# Side-chain changes in a minibinder against ribosomal protein uL24

The starting design is a 94-residue helical minibinder that rests its first and third helices against the large ribosomal subunit protein uL24 of Limosilactobacillus fermentum.

Target sequence: MFLKTGDKVRVITGKDKGQEGTIKKTFAKENRVIVEGVNKIKKHQKPSNMNPNGGIIDTEAPINASNVMLLDPSTNEPTRVGFEVVDGKKVRVAKKSGKQID

Starting design: GEEDEELDGEEQDALGYAIMELFNKYGIDPDDPNAEKKARKAFKKNERELVVEALMKMGYSKKEAERLAKKKAKAFRRQAEKDIAMTLEILREQ

A model of the two together, with the target as the first chain:
């Protein structure tokens, strides 16, 4: 996975298509990400014998990394990510602008 | 074959969302040392309904969702274990 916490992304498919946000967490093995403000849990459950306090979870559910594209920091447009070696370090570049992301 | 039983990315995301809703519905406390066990029990109790609802939210008819839930039951169970662990990790960081 080339996406990192802190990357700005846009959802390009699925129910949240068109939404933008910052990656809060990555699950590299599962190829999934948590994006701030995207895929939020929307229901509060009423109190019951099984759940006396009701539902209080207010967070984002993971989405597949394939459903998002990184937004180029310089243009704020979706871009594919390439890699270059700069001073012996592998860095990410926005393929569309050619500019370094890292 | 294995391909017939694997979930695609949209099915995985739908189940992941449903698992988080399950935690909310059952009020599963992520700091409870038995949270994972409680989540597994809640999933087993609601397995078919939860998976069918998740698939219907993807746009499948009820008949197709029930057929897929049955056909891919093993894959949904495997993914649910991963999603329970991921959900606990997410909630414990809040």
């Amino acid at each position: 996975m080339f996406l990192k916490t802190g990357d700005k992304v846009r959802v390009i498919t699925g129910k949240d298509k068109g939404q933008e946000g910052t990656i809060k967490k990555t699950f590299a093995k599962e190829n999934r990400v948590i994006v701030e403000g995207v895929n939020k849990i929307k229901k509060h459950q009423k109190p019951s014998n099984m759940n006396p306090n009701g539902g209080i979870i207010d967070t984002e559910a993971p989405i597949n990394a394939s459903n998002v594209m990184l937004l180029d920091p310089s243009t704020n447009e979706p871009t594919r990510v390439g890699f270059e070696v700069v001073d012996g370090k592998k860095v990410r570049v926005a393929k569309k602008s050619g500019k370094q992301i890292d | 074959g294995e391909e017939d039983e694997e979930l695609d990315g949209e099915e995985q995301d739908a189940l992941g969302y449903a698992i988080m809703e399950l935690f909310n519905k059952y009020g599963i406390d992520p700091d409870d040392p038995n949270a994972e066990k409680k989540a597994r029990k809640a999933f087993k109790k609601n397995e078919r309904e939860l998976v069918v609802e998740a698939l219907m939210k993807m746009g499948y008819s009820k008949k197709e969702a029930e057929r897929l839930a049955k056909k891919k039951a093993k894959a949904f169970r495997r993914q649910a274990e991963k999603d329970i662990a991921m959900t606990l990790e997410i909630l414990r960081e809040q």

On helix 1, the binder's Asp13, Tyr17, Met20 and Asn24 run along a target surface that includes Asn64, Ile41 and Ile57. On helix 3, Met86, Glu89 and Ile90 gather around the target's Phe27, with salt bridges to its Lys25 and Arg32 nearby.

All structures and binding effects described here are computed predictions, not measurements. Each variant makes one change to the current lead, the best design so far, and is compared with it.

## Methionine 86 to glutamine

The binder's Met86, on helix 3, packs against the target's Phe27, Glu30, Arg32 and Pro62. With glutamine there, the modelled interface deteriorates sharply. No reliable pose emerges, so there are no new contacts to inspect. A polar amide may be a poor substitute for a greasy side chain beside an aromatic ring and a proline.

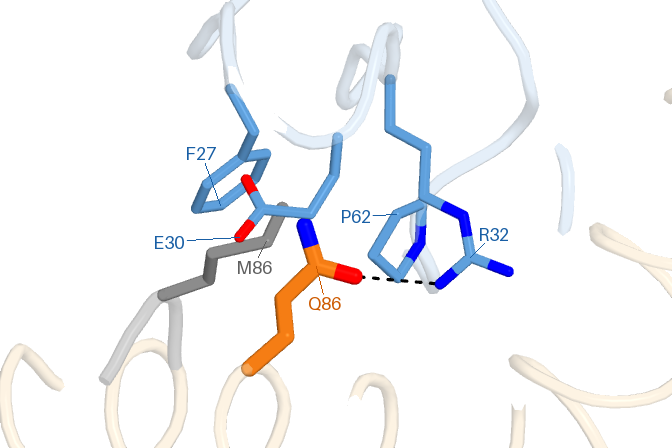
Methionine 86 to glutamine near the target's Phe27, Glu30, Arg32 and Pro62, with the old side chain gray, the new one orange and target residues blue. These views use one predicted model apiece and draw its polar contacts as dashes; some don't hold up in repeat predictions, and the text doesn't count them.

## Glutamate 89 to aspartate

One turn along, Glu89 lies against the target's Lys25 and Phe27 and forms a salt bridge with the lysine. Shortening it to aspartate makes the modelled interface deteriorate severely, and again the binder cannot be placed with confidence. The charge is unchanged, so reach may matter, as may aspartate's weaker tendency to form a helix.

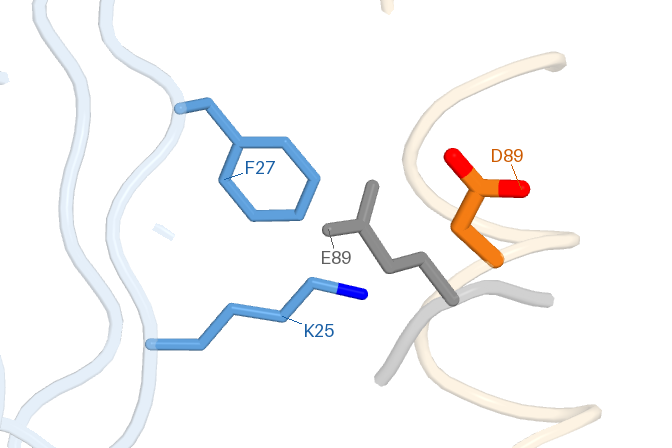
Glutamate 89 to aspartate, with the target's Lys25 and Phe27.

## Tyrosine 17 to arginine

Tyr17, on helix 1, touches the target's Asn39, Lys40, Ile41 and Ala61 and hydrogen-bonds to the Lys40 backbone. With arginine, the modelled interface improves, and this variant becomes the current lead.

Arg17 keeps the backbone bond and the Ile41 contact and adds a hydrogen bond to Asn39, while the binder's Glu21 also settles against Ile41. A long side chain with several hydrogen-bond donors seems to suit this site, despite the like charge of the target's Lys15 nearby.

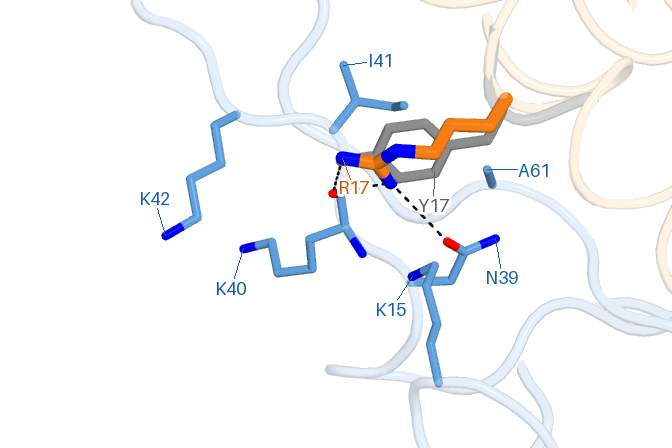
Tyrosine 17 to arginine, with the target's Lys15, Asn39, Lys40 and Ile41.

## Aspartate 13 to asparagine

Also on helix 1, Asp13 forms a salt bridge with the target's Arg32, packs against Ile63 and Asn64, and hydrogen-bonds to Asn64 and Asn67. The modelled interface improves with asparagine, and the change joins Arg17 in the current lead.

Asn13 gives up the salt bridge but still touches Ile63 and bonds to both the side chain and backbone of Asn64. The binder's Glu10 now bonds to Asn67. A neutral amide may be easier to bury beside Ile63 than a carboxylate.

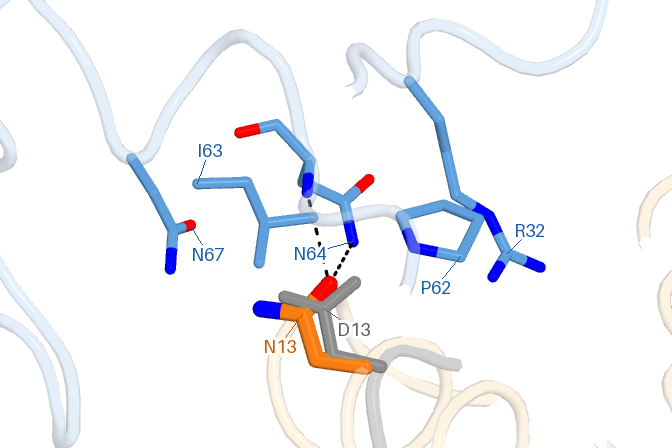
Aspartate 13 to asparagine, with the target's Arg32, Ile63, Asn64 and Asn67.

## Methionine 86 to glutamine alongside Asn13 and Arg17

In the current lead, Met86 still contacts the target's Phe27, Glu30, Arg32 and Pro62. Glutamine once more causes the modelled interface to deteriorate drastically, leaving no dependable pose. The gains on helix 1 apparently cannot compensate for this change on helix 3.

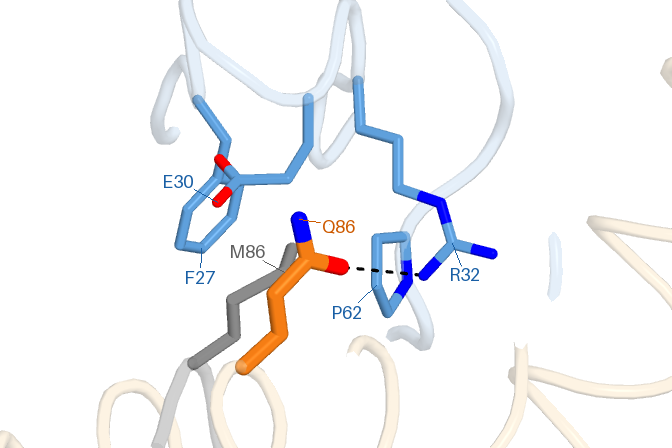
Methionine 86 to glutamine, with the target's Phe27, Glu30, Arg32 and Pro62.

## Leucine 91 to phenylalanine

Leu91, near the end of helix 3, rests on the target's Ile57. Phenylalanine improves the modelled interface and is carried forward with Asn13 and Arg17.

Phe91 packs against the target's Lys43 instead and bonds to it through its own backbone. The binder's Asn24 shifts from Ile57 to the target's His44, and Arg17 gains packing against Lys15. The ring probably makes a good surface for lysine's long hydrocarbon stem, although the wider rearrangement may contribute too.

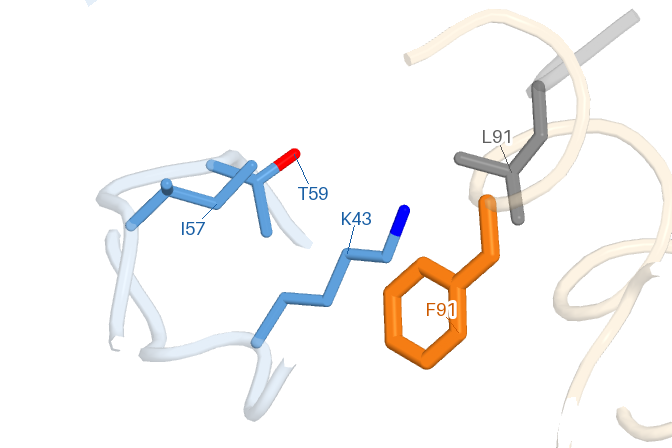
Leucine 91 to phenylalanine, with the target's Lys43, Ile57 and Thr59.

## Glutamine 94 to methionine

The binder's C-terminal Gln94 touches the target's Ile57 and hydrogen-bonds to Thr59. Methionine leaves the modelled interface essentially unchanged, so the current lead stays.

Met94 packs against Lys43, Ile57 and Thr59, but the hydrogen bond goes, as do Phe91's backbone bond and Arg17's contact with Ile41. The gains and losses may simply cancel.

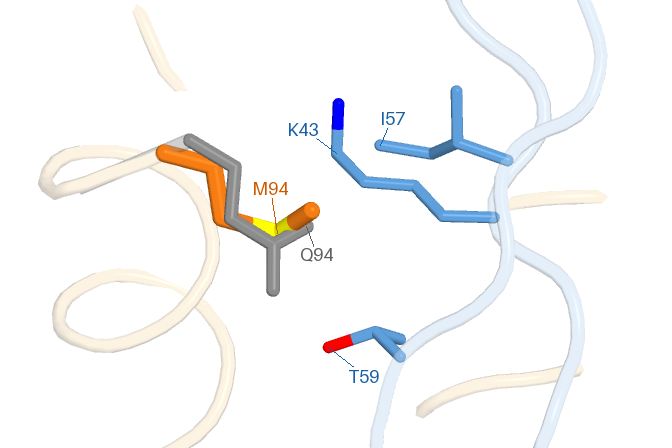
Glutamine 94 to methionine, with the target's Lys43, Ile57 and Thr59.

## Methionine 86 to tryptophan

Met86 now lies against the target's Phe27, Glu30 and Arg32. When tryptophan takes its place, the modelled interface deteriorates greatly.

Trp86 touches the same residues, but the binder's Glu89 loses contact with Phe27. That loss hardly explains so large an effect, though a rigid double ring may crowd a site that flexible methionine fits. Hydrophobicity alone does not appear sufficient here.

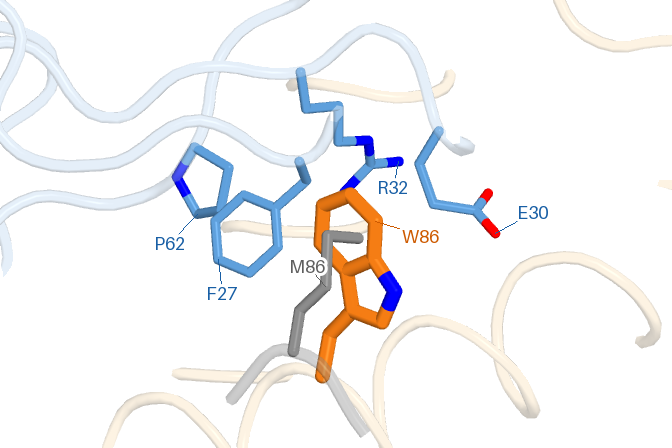
Methionine 86 to tryptophan, with the target's Phe27, Glu30, Arg32 and Pro62.

## Glutamate 89 to arginine

This change reverses the charge of Glu89, which pairs with the target's Lys25 and leans on Phe27. The modelled interface deteriorates.

Arg89 keeps the Phe27 contact but leaves Lys25 for a salt bridge with the target's Glu30, which the binder's Lys82 no longer touches. Taken with the aspartate variant, this suggests that the position needs both length and negative charge.

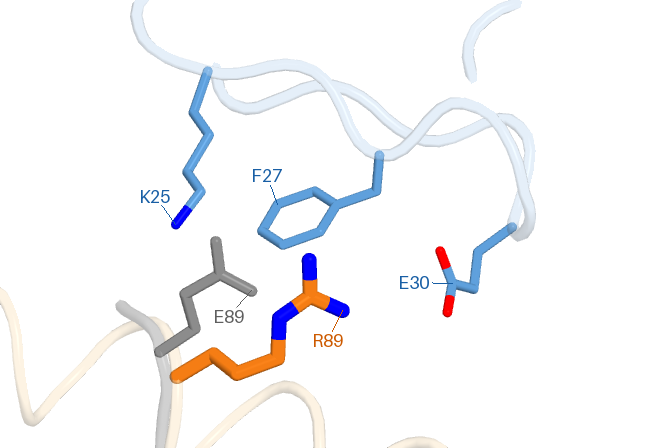
Glutamate 89 to arginine, with the target's Lys25, Phe27 and Glu30.

## Leucine 50 to methionine

Leu50 sits on the binder's helix 2 and has no lasting contact with the target. The modelled interface is about the same with methionine, and the change is not kept.

Met50 is likewise out of contact, though Gln94 slips off the target's Ile57. A conservative swap away from the interface would be expected to matter little.

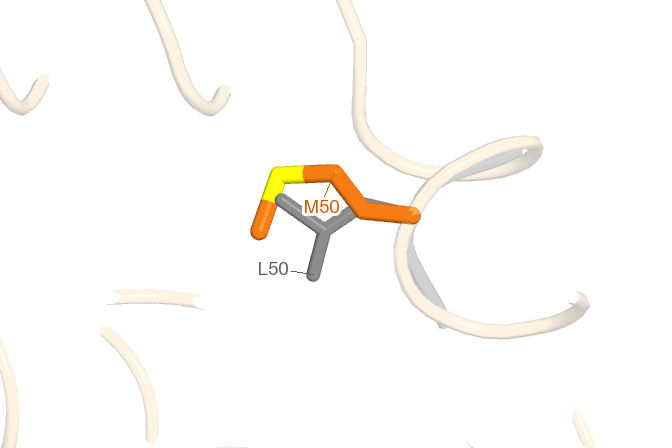
Leucine 50 to methionine, with no target residue near enough to show.

## Glutamine 12 to tyrosine

In the current lead, Gln12 on helix 1 hydrogen-bonds to the target's Asn64. Putting tyrosine there makes the modelled interface deteriorate.

Tyr12 packs against the target's Arg32 and bonds to it through its own backbone, but the Asn64 bond disappears, along with Arg17's packing on Lys15. The smaller amide seems a better match for this polar edge.

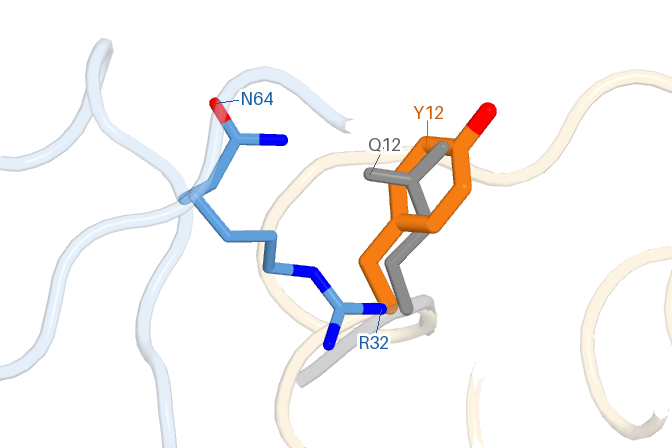
Glutamine 12 to tyrosine, with the target's Arg32 and Asn64.

## Asparagine 24 to histidine

Asn24, on helix 1, hydrogen-bonds to the backbone of the target's Lys42 and His44 and packs against His44. With histidine, the modelled interface deteriorates markedly.

His24 only packs against Lys43, making neither bond. Phe91 loses its hold on Lys43, and Arg17 loses its bond to the Lys40 backbone. The ring probably cannot reproduce the amide's bonding geometry, and the disturbance spreads to both contacting helices.

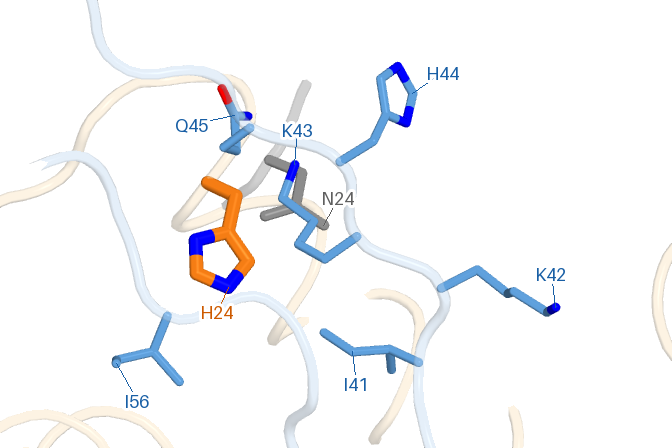
Asparagine 24 to histidine, with the target's Lys42, Lys43 and His44.

## Arginine 17 to glutamine

Arg17 lies against the target's Lys15 and Ile41 and bonds to Asn39 and the Lys40 backbone. The modelled interface deteriorates on changing it to glutamine.

Gln17 retains only the Asn39 bond, so relieving the like-charge pairing with Lys15 is apparently not worth the lost contacts. Tyrosine reaches Lys40 and glutamine bonds to Asn39, but arginine manages both, which may explain its advantage.

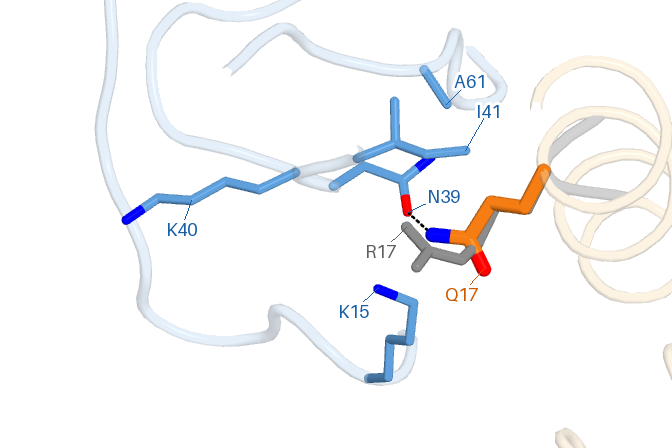
Arginine 17 to glutamine, with the target's Lys15, Asn39, Lys40 and Ile41.

## Phenylalanine 91 to isoleucine

Phe91 engages the target's Lys43 through packing and a backbone hydrogen bond. Under isoleucine, the modelled interface deteriorates steeply.

Ile91 rests on Ile57, as leucine did, and the binder's Asn24 exchanges its backbone partners Lys42 and His44 for Ile56. Since neither aliphatic residue engages Lys43, the aromatic ring likely supports the arrangement that also positions Asn24.

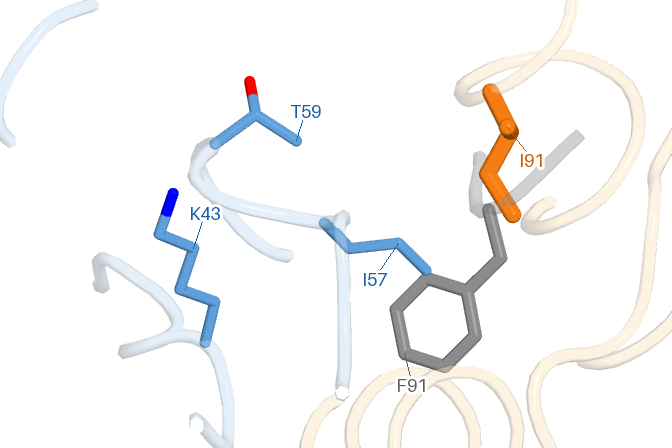
Phenylalanine 91 to isoleucine, with the target's Lys43, Ile57 and Thr59.

## Asparagine 24 to tyrosine

Here a large aromatic residue replaces Asn24, the amide bonded to the target backbone at Lys42 and His44. The modelled interface deteriorates by a wide margin.

In a shifted pose, Tyr24 touches the target's Ile41, Gln45, Met50 and Ile57 and forms hydrogen bonds with Gln45 and Thr59. However, the original bonds are gone, as are the links from Arg17 to Lys40 and from Phe91 to Lys43. Broad new contact seems unable to replace that network.

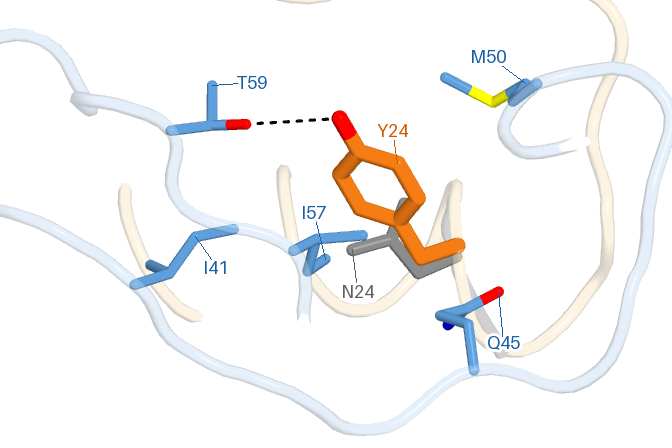
Asparagine 24 to tyrosine, with the old binder overlaid on the new pose beside the target's Ile41, Gln45, Met50, Ile57 and Thr59.

## Methionine 86 to glutamate

This variant puts a negative charge in place of Met86, which packs against the target's Phe27, Glu30 and Arg32. The modelled interface deteriorates.

Glu86 still touches Phe27 and forms a salt bridge with Arg32, but sits close to the like-charged Glu30, which loses contact with the binder's Lys82. The bridge may explain why glutamate does less harm than glutamine, yet a slender nonpolar chain still appears to fit best.

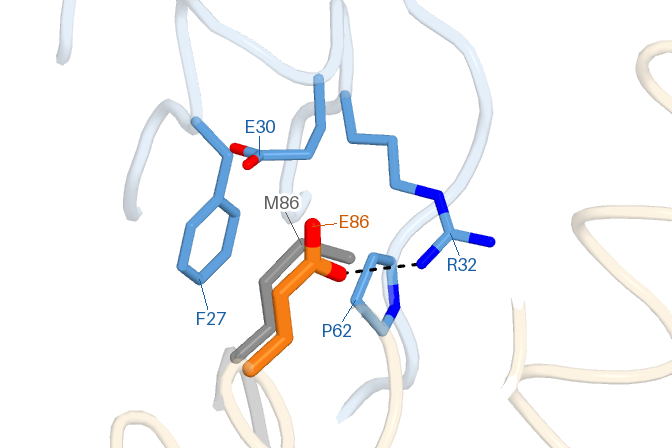
Methionine 86 to glutamate, with the target's Phe27, Glu30 and Arg32.

## Asparagine 24 to serine

Serine offers a shorter polar group than Asn24, which spans the target backbone at Lys42 and His44. The result is a modelled interface that deteriorates.

Ser24 keeps the packing and bond at His44 but misses Lys42. Arg17's bond to Lys40 and Phe91's bond to Lys43 also vanish. Preserving part of asparagine's role probably makes serine less damaging than histidine or tyrosine.

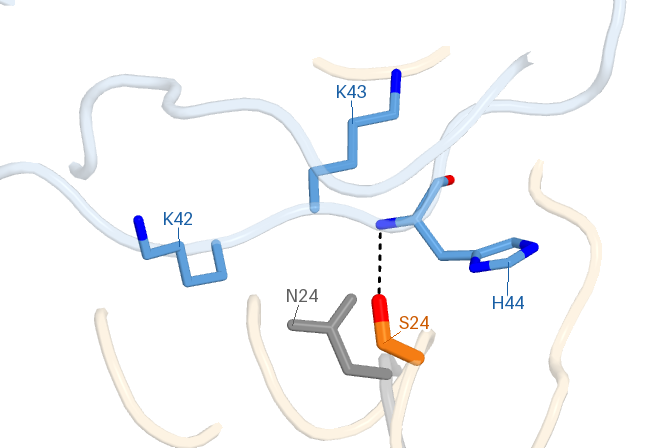
Asparagine 24 to serine, with the target's Lys42, Lys43 and His44.

## The resulting design

The best design overall combines tyrosine 17 to arginine, aspartate 13 to asparagine and leucine 91 to phenylalanine. Its modelled interface improves greatly on the starting one and is predicted with confidence.

Final design: GEEDEELDGEEQNALGRAIMELFNKYGIDPDDPNAEKKARKAFKKNERELVVEALMKMGYSKKEAERLAKKKAKAFRRQAEKDIAMTLEIFREQ

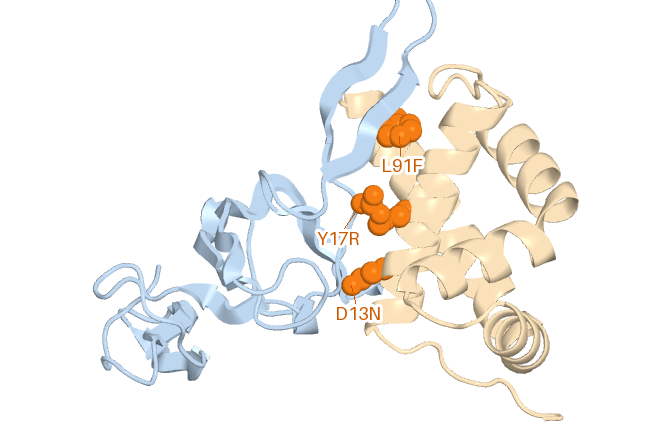
The whole final complex, with the target pale blue, the binder pale orange and the side chains that differ from the start as orange spheres.

## What this target wants from a binder

On helix 1, the predictions favor precise hydrogen bonding: amides at positions 12 and 13 for the target's Asn64, arginine at 17 for Asn39 and the Lys40 backbone, and asparagine at 24 for the backbone of Lys42 and His44.

On helix 3, they favor flexible, nonpolar methionine at 86 beside the target's Phe27, glutamate at 89 for Lys25, and phenylalanine at 91 against Lys43. The binder's Met20, Asp83, Ile90 and Glu93 also contact the target, but their preferences are untested. Positions 50 and 94 tolerate methionine without predicted benefit.

The predictions argue against rings at 12 or 24, shorter side chains at 17 or 24, polar or bulky residues at 86, a shortened or positive side chain at 89, and branched aliphatic residues at 91. They also caution against judging a change by its own new contacts, since these often come at the expense of neighbouring ones.